Scientist: The target is an ACT domain-containing protein from fabids: MNLVKMVLLQVTVKTLKKGFLINVLLEKNSPGMLVSVLEAFEELGLDVLDARVSCEDSFQLEAVGRESHKNDSVDAQVVKQAVLQAIKKED

The starting antibody Fv, numbered sequentially along each chain, is: VH: QVQLVQSGAEVKKPGSSVKVSCKASGGIFKKYDYSWVRQAPGQGLEWMGGIFLILGQLNYAQKFQGRVTITADESTSTAYMELSSLRSEDTAVYYCARNEQFIFAIVFWGQGTLVTVSS VL: DIQMTQSPSSLSASVGDRVTITCRASQSINNDLNWYQQKPGKAPKLLIYAASSLQSGVPSRFSGSGSGTDFTLTISSLQPEDFATYYCQQTEDELYTFGQGTKVEIK

Computed backbone of the complex, before any changes:
Amino acid sequence: MNLVKMVLLQVTVKTLKKGFLINVLLEKNSPGMLVSVLEAFEELGLDVLDARVSCEDSFQLEAVGRESHKNDSVDAQVVKQAVLQAIKKED
Amino acid sequence: QVQLVQSGAEVKKPGSSVKVSCKASGGIFKKYDYSWVRQAPGQGLEWMGGIFLILGQLNYAQKFQGRVTITADESTSTAYMELSSLRSEDTAVYYCARNEQFIFAIVFWGQGTLVTVSS
Amino acid sequence: DIQMTQSPSSLSASVGDRVTITCRASQSINNDLNWYQQKPGKAPKLLIYAASSLQSGVPSRFSGSGSGTDFTLTISSLQPEDFATYYCQQTEDELYTFGQGTKVEIK
């Protein structure tokens, strides 16, 4: 019997007038999680202006981001999906 | 340790302006979102506006749009709020405050600055 | 601007009472709602953020609930130090609007 419960996670992206606030909380960390998430930001063309990270037993990332080149191709939902895909790759 | 130290009380005449300063310590000044909140005697809290320095972002409550100017000087770690065309109903304690942007809440408050507007 | 309406404006209660205060937003603010306590002559103190998250150092008798437009602050057993004015604040739209306040007085 396998009682694998979905890891309680928070992936929220709040749109600000000039950027995004990104919050990621996973009950369990895995090797490469931080790199995978940061690579997702890079592929979207997001500059990370500030961040707080904890990569111990759990994974927690709090970041302020902004589009590197203003072309309005990135919104909060796009950022959120990219982060979710990055998490899924590492799990 | 976070501290927000505001300039002293002021007495102003109607039609003039006031500029309140707020010197921040206990962190990297430009990383944070700073708010100005006022409270008239016996009245509730009223958010006036804020500056999120790392993004260069300014927001003003509609009630104060056109009369309030919020600025900051990174070299002195000081935020400023200027309110123009003062009226007697602008008599209030004015607080500067630092938001914790990742939880979107005010945790740190200045001591408040009483501004009295009277003839 | 989003309008925040608190109810009641004031209430009287005894030590040990369960107290509830409500806050209604003029449009959905998801869970972007904070609760503050203010005592006379003092700056406000954060109690609850994100509708239901308890700030560090705040007693567990305080709790928050709700989402969308309707929110509640509950004090499960009122203590002498809880007589104060309570404010909700929305933060959904970068225009961090406060409610008008609810004064909790001793009966």

Colleague: All structures and outcomes here are computed predictions, and none has been confirmed by experiment.

Scientist: What does VH K30→S + G56→D do?

Colleague: Predicted binding is improved, and this becomes the working design. Position 30 has no lasting target contact either way, and VH D56 keeps the glycine's backbone hydrogen bond to target K18. VH F102 gains contact with target D50, while VH F52 loses target V64 and VH N59 loses its bond to target K17. Less positive charge may suit this lysine-bearing loop, but neither mutation is isolated.

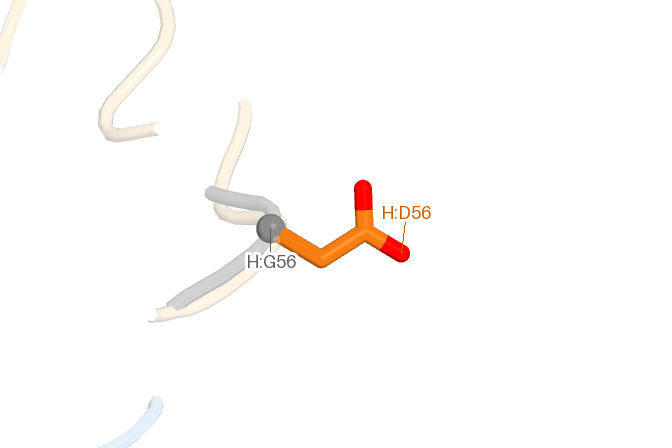
VH G56→D is shown with no target residue near enough to draw; close-ups have old side chains in gray, new ones in orange and target residues in blue. Each close-up shows one of several predicted models, with close polar atoms joined by dashes; only those that persist from model to model count as bonds in the text.

Scientist: And VH F52→R + N59→D?

Colleague: Predicted binding is essentially unchanged, so the working design stays. VH R52 still lies against target L16, and VH D59 turns a marginal contact with target K17 into a salt bridge. Lost contacts with target D50 and R66 may offset that gain.

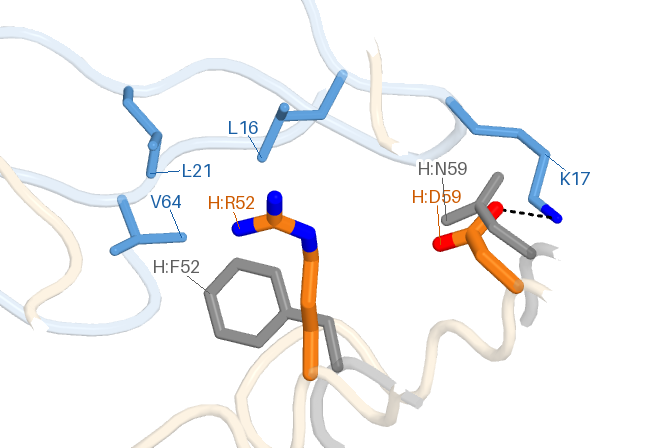
VH F52→R + N59→D is shown with target L16, K17, L21 and V64.

Scientist: The next step is VH Q57→E + Q101→Y + VL E94→D.

Colleague: That variant is far less likely to bind, by the model. VH E57 keeps its hydrogen bonds to the backbone of target K17 and K18 but stops resting against K18. The shorter VL D94 no longer reaches target L16. VH Y101 still bonds to target D50 and adds V64, while VH F102 loses target D50 and A51.

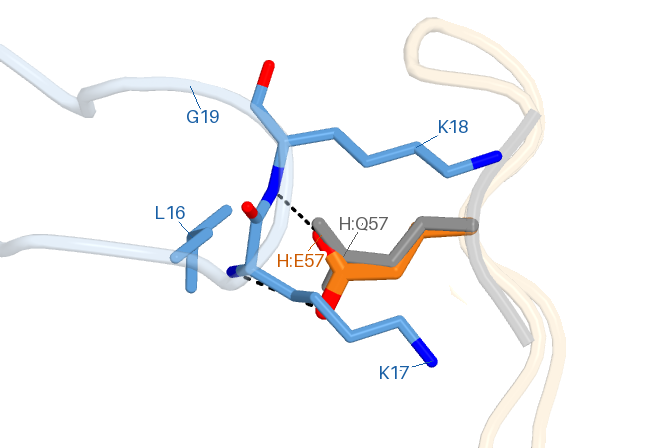
VH Q57→E is shown with target L16, K17, K18 and G19.

Scientist: What about just VH Q57→E + VL E94→D?

Colleague: Predicted binding is again greatly reduced. Both original residues hold the backbone of target K17, and with both replaced the model cannot place the antibody reliably. So the tyrosine is not needed for a large loss.

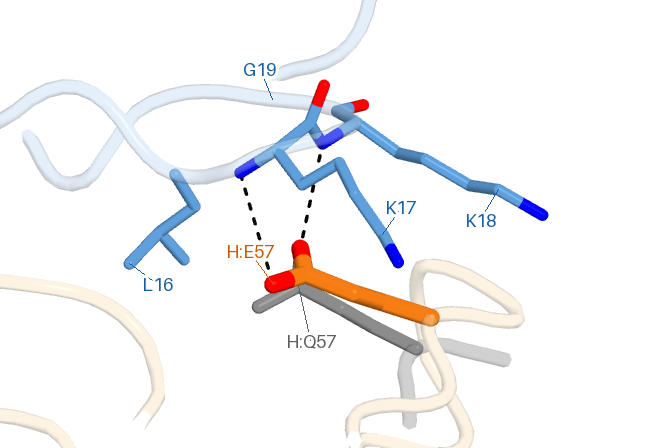
VH Q57→E is shown beside target residues L16 to G19.

Scientist: How does VH L55→W + Q101→H + F102→Y fare?

Colleague: By the model, it is much less likely to bind, and no dependable complex emerges. In the working design, VH L55 sits among target L16, K18, G19, V64 and R66, VH Q101 bonds to target D50, and VH F102 covers strand residues including target L21, R52 and V64. Larger side chains might crowd these sites.

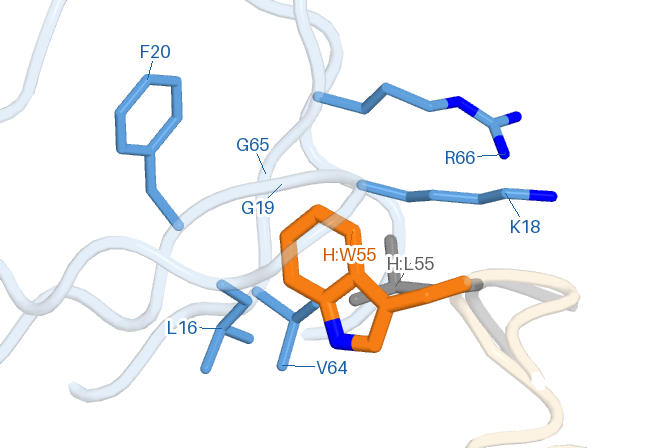
VH L55→W is overlaid on the earlier pose, with target L16, K18, G19, V64 and R66.

Scientist: Suppose we take VH L55→I + VL E92→D.

Colleague: Predicted binding falls sharply. Isoleucine branches closer to the backbone than leucine does. It keeps target L16, reaches L49 and makes a backbone bond to R66, but no longer nestles against K18, G19 and V64. VL D92 only grazes target K14, losing a backbone hydrogen bond. Either change could be responsible.

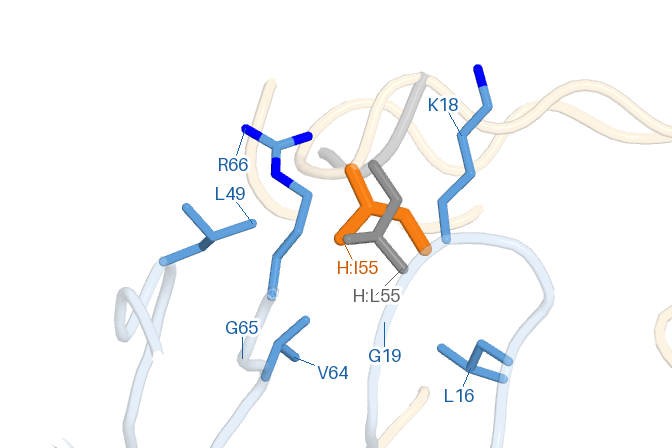
VH L55→I is shown with target L16, K18, L49, V64 and R66.

Scientist: And VH Q57→E alone?

Colleague: It greatly reduces predicted binding and leaves the placement uncertain. Glutamine's amide can donate hydrogen bonds to the target backbone at K17 and K18, which glutamate's carboxylate cannot. That is only a possible factor, since VH E57 does bond to this backbone in the earlier triple mutant. Nearby lysines evidently don't guarantee that an acid helps.

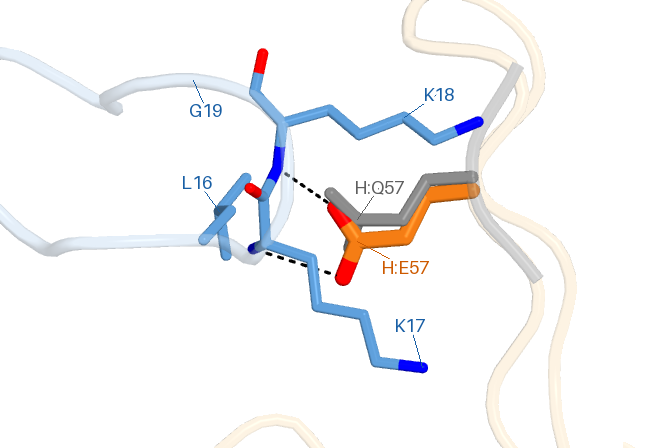
VH Q57→E is shown with the target's L16, K17, K18 and G19.

Scientist: What happens with VH K31→G + L55→Y + F104→K?

Colleague: The model rates it far less likely to bind and finds no trustworthy arrangement. Glycine cannot make VH K31's salt bridge to target D50, and tyrosine enlarges position 55. Lysine puts a positive charge where VH F104 meets target K14, L16 and L21, plausibly a poor match.

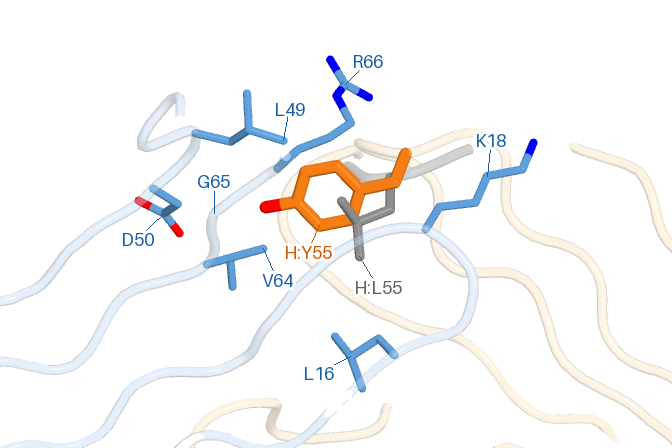
VH L55→Y is overlaid on the earlier pose, with target L16, K18, L49, V64 and R66.

Scientist: Then VH L55→A + D56→L + VL E94→L?

Colleague: Predicted binding drops steeply, with no clear docking position. Alanine removes most of the side chain that meets target V64 and its neighbors. The leucines remove two acids near target K17 and K18, and their own side chains cannot hydrogen-bond.

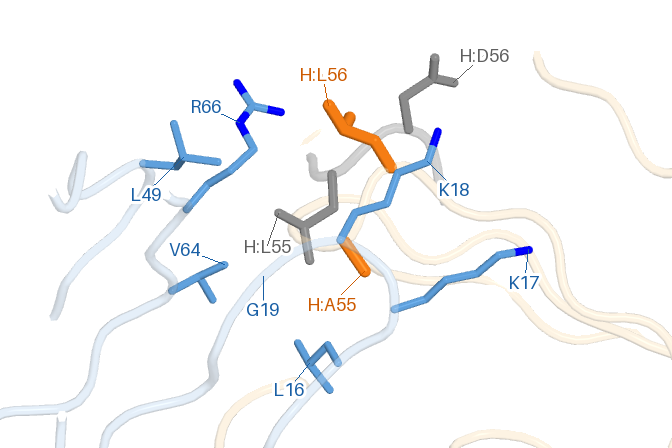
VH L55→A + D56→L is overlaid on the earlier pose, with target L16, K17, K18 and V64.

Scientist: What of VH F102→Y + F104→Y + VL E94→F?

Colleague: This one is much less likely to bind, by the model, and its geometry is unresolved. Both VH phenylalanines touch target L21, and added hydroxyls may be costly to bury there. VL F94 also replaces the polar group near the backbone of target K17.

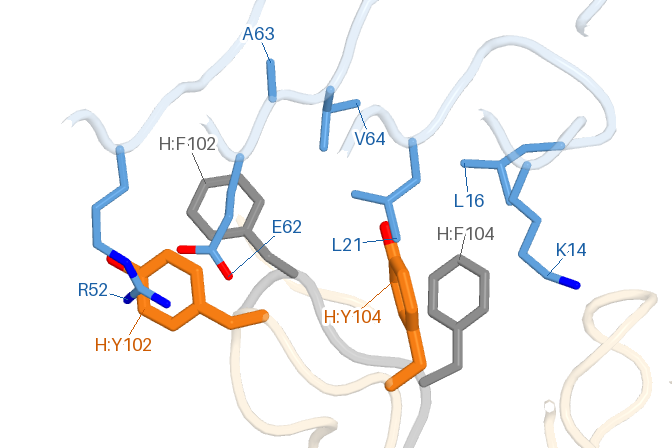
VH F102→Y + F104→Y is overlaid on the earlier pose, with target K14, L21, R52 and V64.

Scientist: And the step VH Q57→N + F102→L + VL E94→R?

Colleague: A large reduction in predicted binding follows, again without a reliable complex. Asparagine shortens the reach toward the target loop, leucine offers the strands less surface than VH F102, and arginine brings positive charge near target K17. Their effects can't be separated.

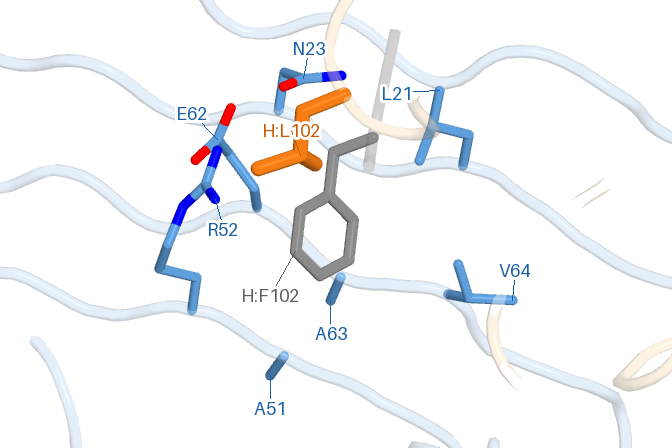
VH F102→L is overlaid on the earlier pose, with target L21, R52, E62 and V64.

Scientist: What does VH F104→L do by itself?

Colleague: It improves predicted binding and is carried into the working design. Leucine touches the same target residues, K14, L16 and L21, so the ring appears dispensable. VH Q101 gains a hydrogen bond to target R52, and VL E92 a salt bridge to target K14. The smaller hydrophobic side chain may let its neighbors settle closer.

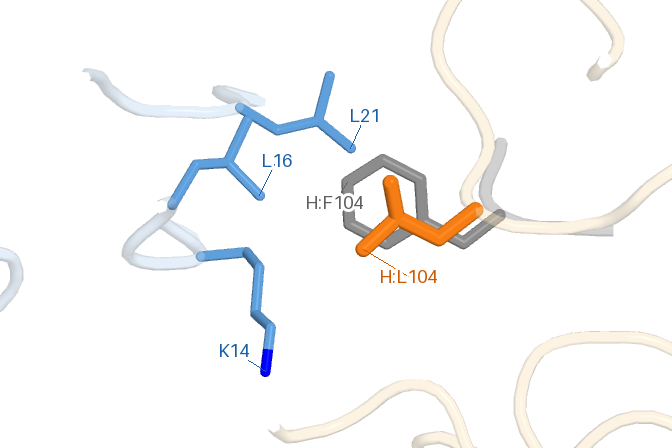
VH F104→L is shown with target K14, L16 and L21.

Scientist: How about VH Q57→D + VL D32→E + E92→Y?

Colleague: The model finds it more likely to bind, and all three join the working design. VH D57 keeps the contacts with target K17 and K18 and adds a salt bridge to K17, which the longer glutamate has not shown. VL E32 keeps its salt bridge to target K14 and now lies against it too. VL Y92 gives up a salt bridge to that lysine but retains the backbone bond. VH N59 regains target K17 and VH F52 regains target V64, while VH L55 loses target L16. No single mutation can be credited.

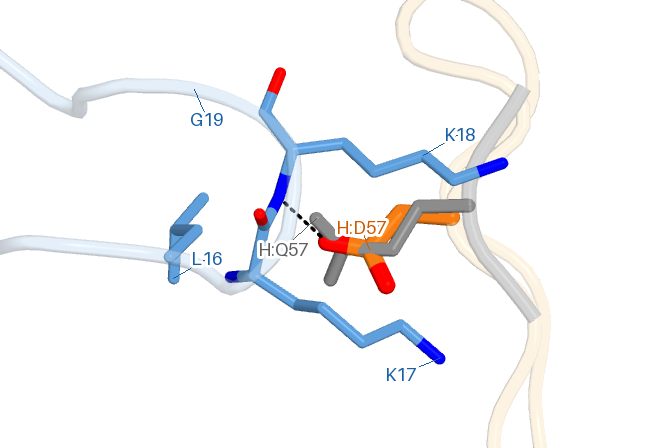
VH Q57→D is shown with target L16, K17, K18 and G19.

Scientist: From there, VH L55→Y + D57→T?

Colleague: Predicted binding is greatly reduced, and the antibody docks differently. VH Y55 leaves target K18, G19 and R66, lying by L16, L21 and V64 and bonding to E62. VH T57 merely brushes target L16, so the hold on K17 and K18 is gone from that position.

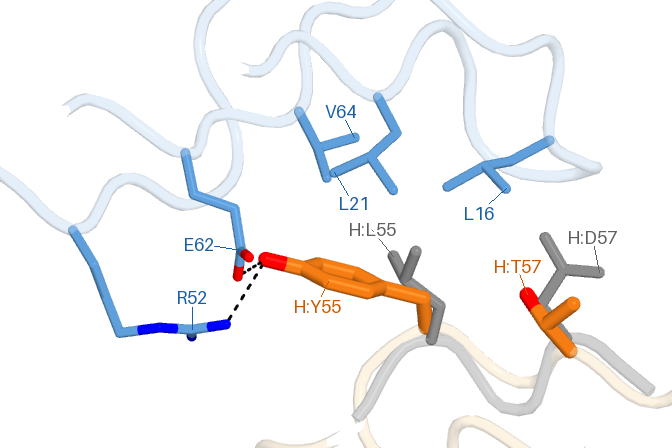
VH L55→Y + D57→T is shown with the old binder overlaid on the new pose, near target L16, L21, E62 and V64.

Scientist: And VH L55→V + D57→N + VL E94→L?

Colleague: It is less likely to bind, by the model, and the antibody shifts. VH V55 touches just target L16 and V64, VH N57 loses the salt bridge and backbone bonds, and VL L94 moves to target K14. New VH F102 contacts with target N23 and V53 apparently don't compensate.

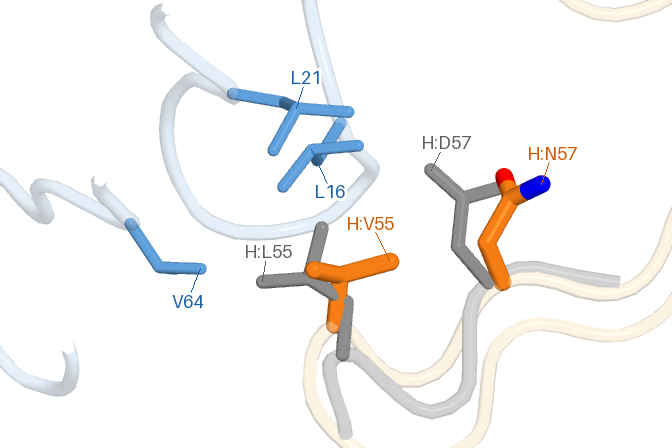
VH L55→V + D57→N is shown with the old binder overlaid on the new pose, near target L16, L21 and V64.

Scientist: What about VH D57→E + VL E94→D?

Colleague: Predicted binding is reduced. VH E57 keeps the backbone bonds but loses the salt bridge to target K17, and VL D94 trades target L16 for closer contact with K17. With charge unchanged, side-chain length seems to matter.

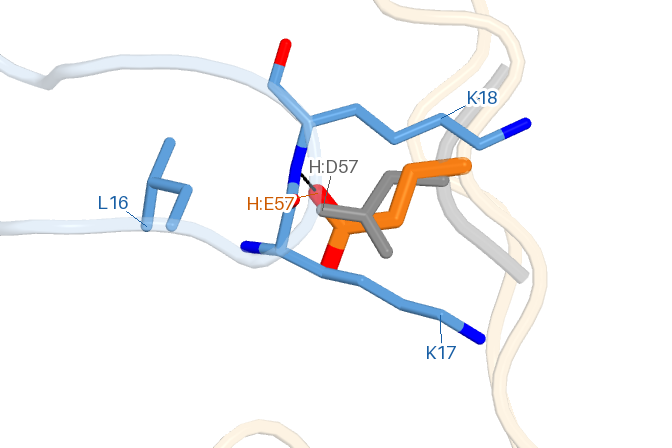
VH D57→E is shown with target L16, K17 and K18.

Scientist: And VH K31→R + L55→V?

Colleague: The model makes that far less likely to bind. VH R31 preserves the salt bridge to target D50, but VH V55 only skims target K18, L49, V64 and R66. VH D57 loses its K17 salt bridge and its hold on K18 in the target. The contacts point toward the valine, without isolating it.

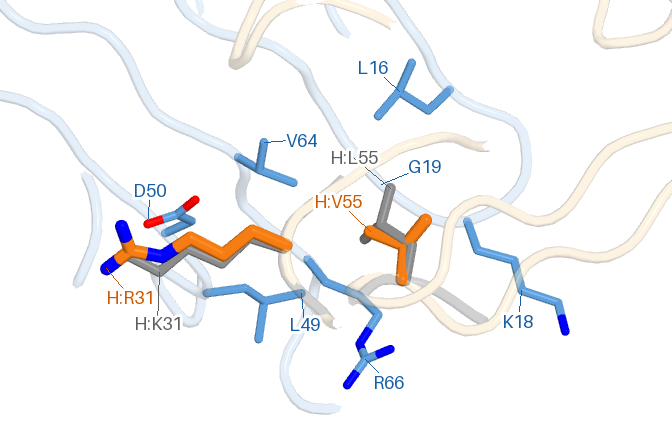
VH K31→R + L55→V is shown with target K18, L49, D50, V64 and R66.

Scientist: Which design is best overall?

Colleague: The one with VH K30→S + G56→D + Q57→D + F104→L + VL D32→E + E92→Y. Its predicted binding is greatly improved over the start, with a confidently modelled interface: VH: QVQLVQSGAEVKKPGSSVKVSCKASGGIFSKYDYSWVRQAPGQGLEWMGGIFLILDDLNYAQKFQGRVTITADESTSTAYMELSSLRSEDTAVYYCARNEQFILAIVFWGQGTLVTVSS VL: DIQMTQSPSSLSASVGDRVTITCRASQSINNELNWYQQKPGKAPKLLIYAASSLQSGVPSRFSGSGSGTDFTLTISSLQPEDFATYYCQQTYDELYTFGQGTKVEIK

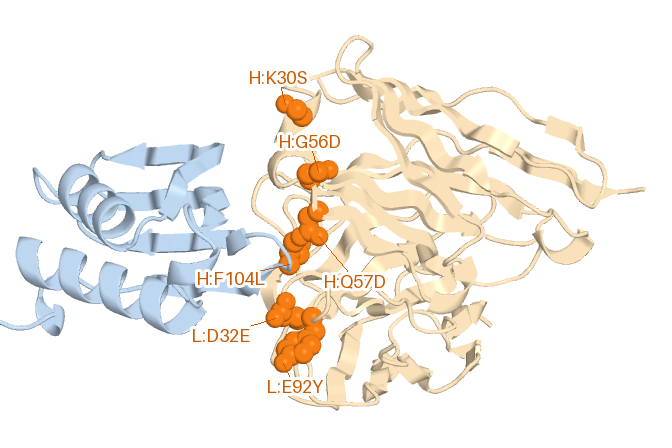
The final complex has the target in pale blue, the binder in pale orange and side chains that differ from the start as orange spheres.

Scientist: So what does this target want from a binder?

Colleague: The predictions favor hydrophobic side chains on its strands and well-placed acids at its lysines. That means phenylalanine at VH 102 over target D50 to R52 and E62 to V64, leucine at VH 104 against target K14 and L21, and leucine at VH 55 between target K18 and V64. The best design holds the target's K17 and K18 loop through VH D56, D57, L58 and N59 and VL E94, often by backbone bonds. VL E32 pairs with target K14, and VH K31 and Q101 with target D50.

The predictions argue most directly against glutamate in place of glutamine at VH 57. Every variant replacing VH L55, VH F102 or VL E94 also has reduced predicted binding, though each carries other mutations too. Even a similar residue is best avoided where it loses the reach or shape these contacts need.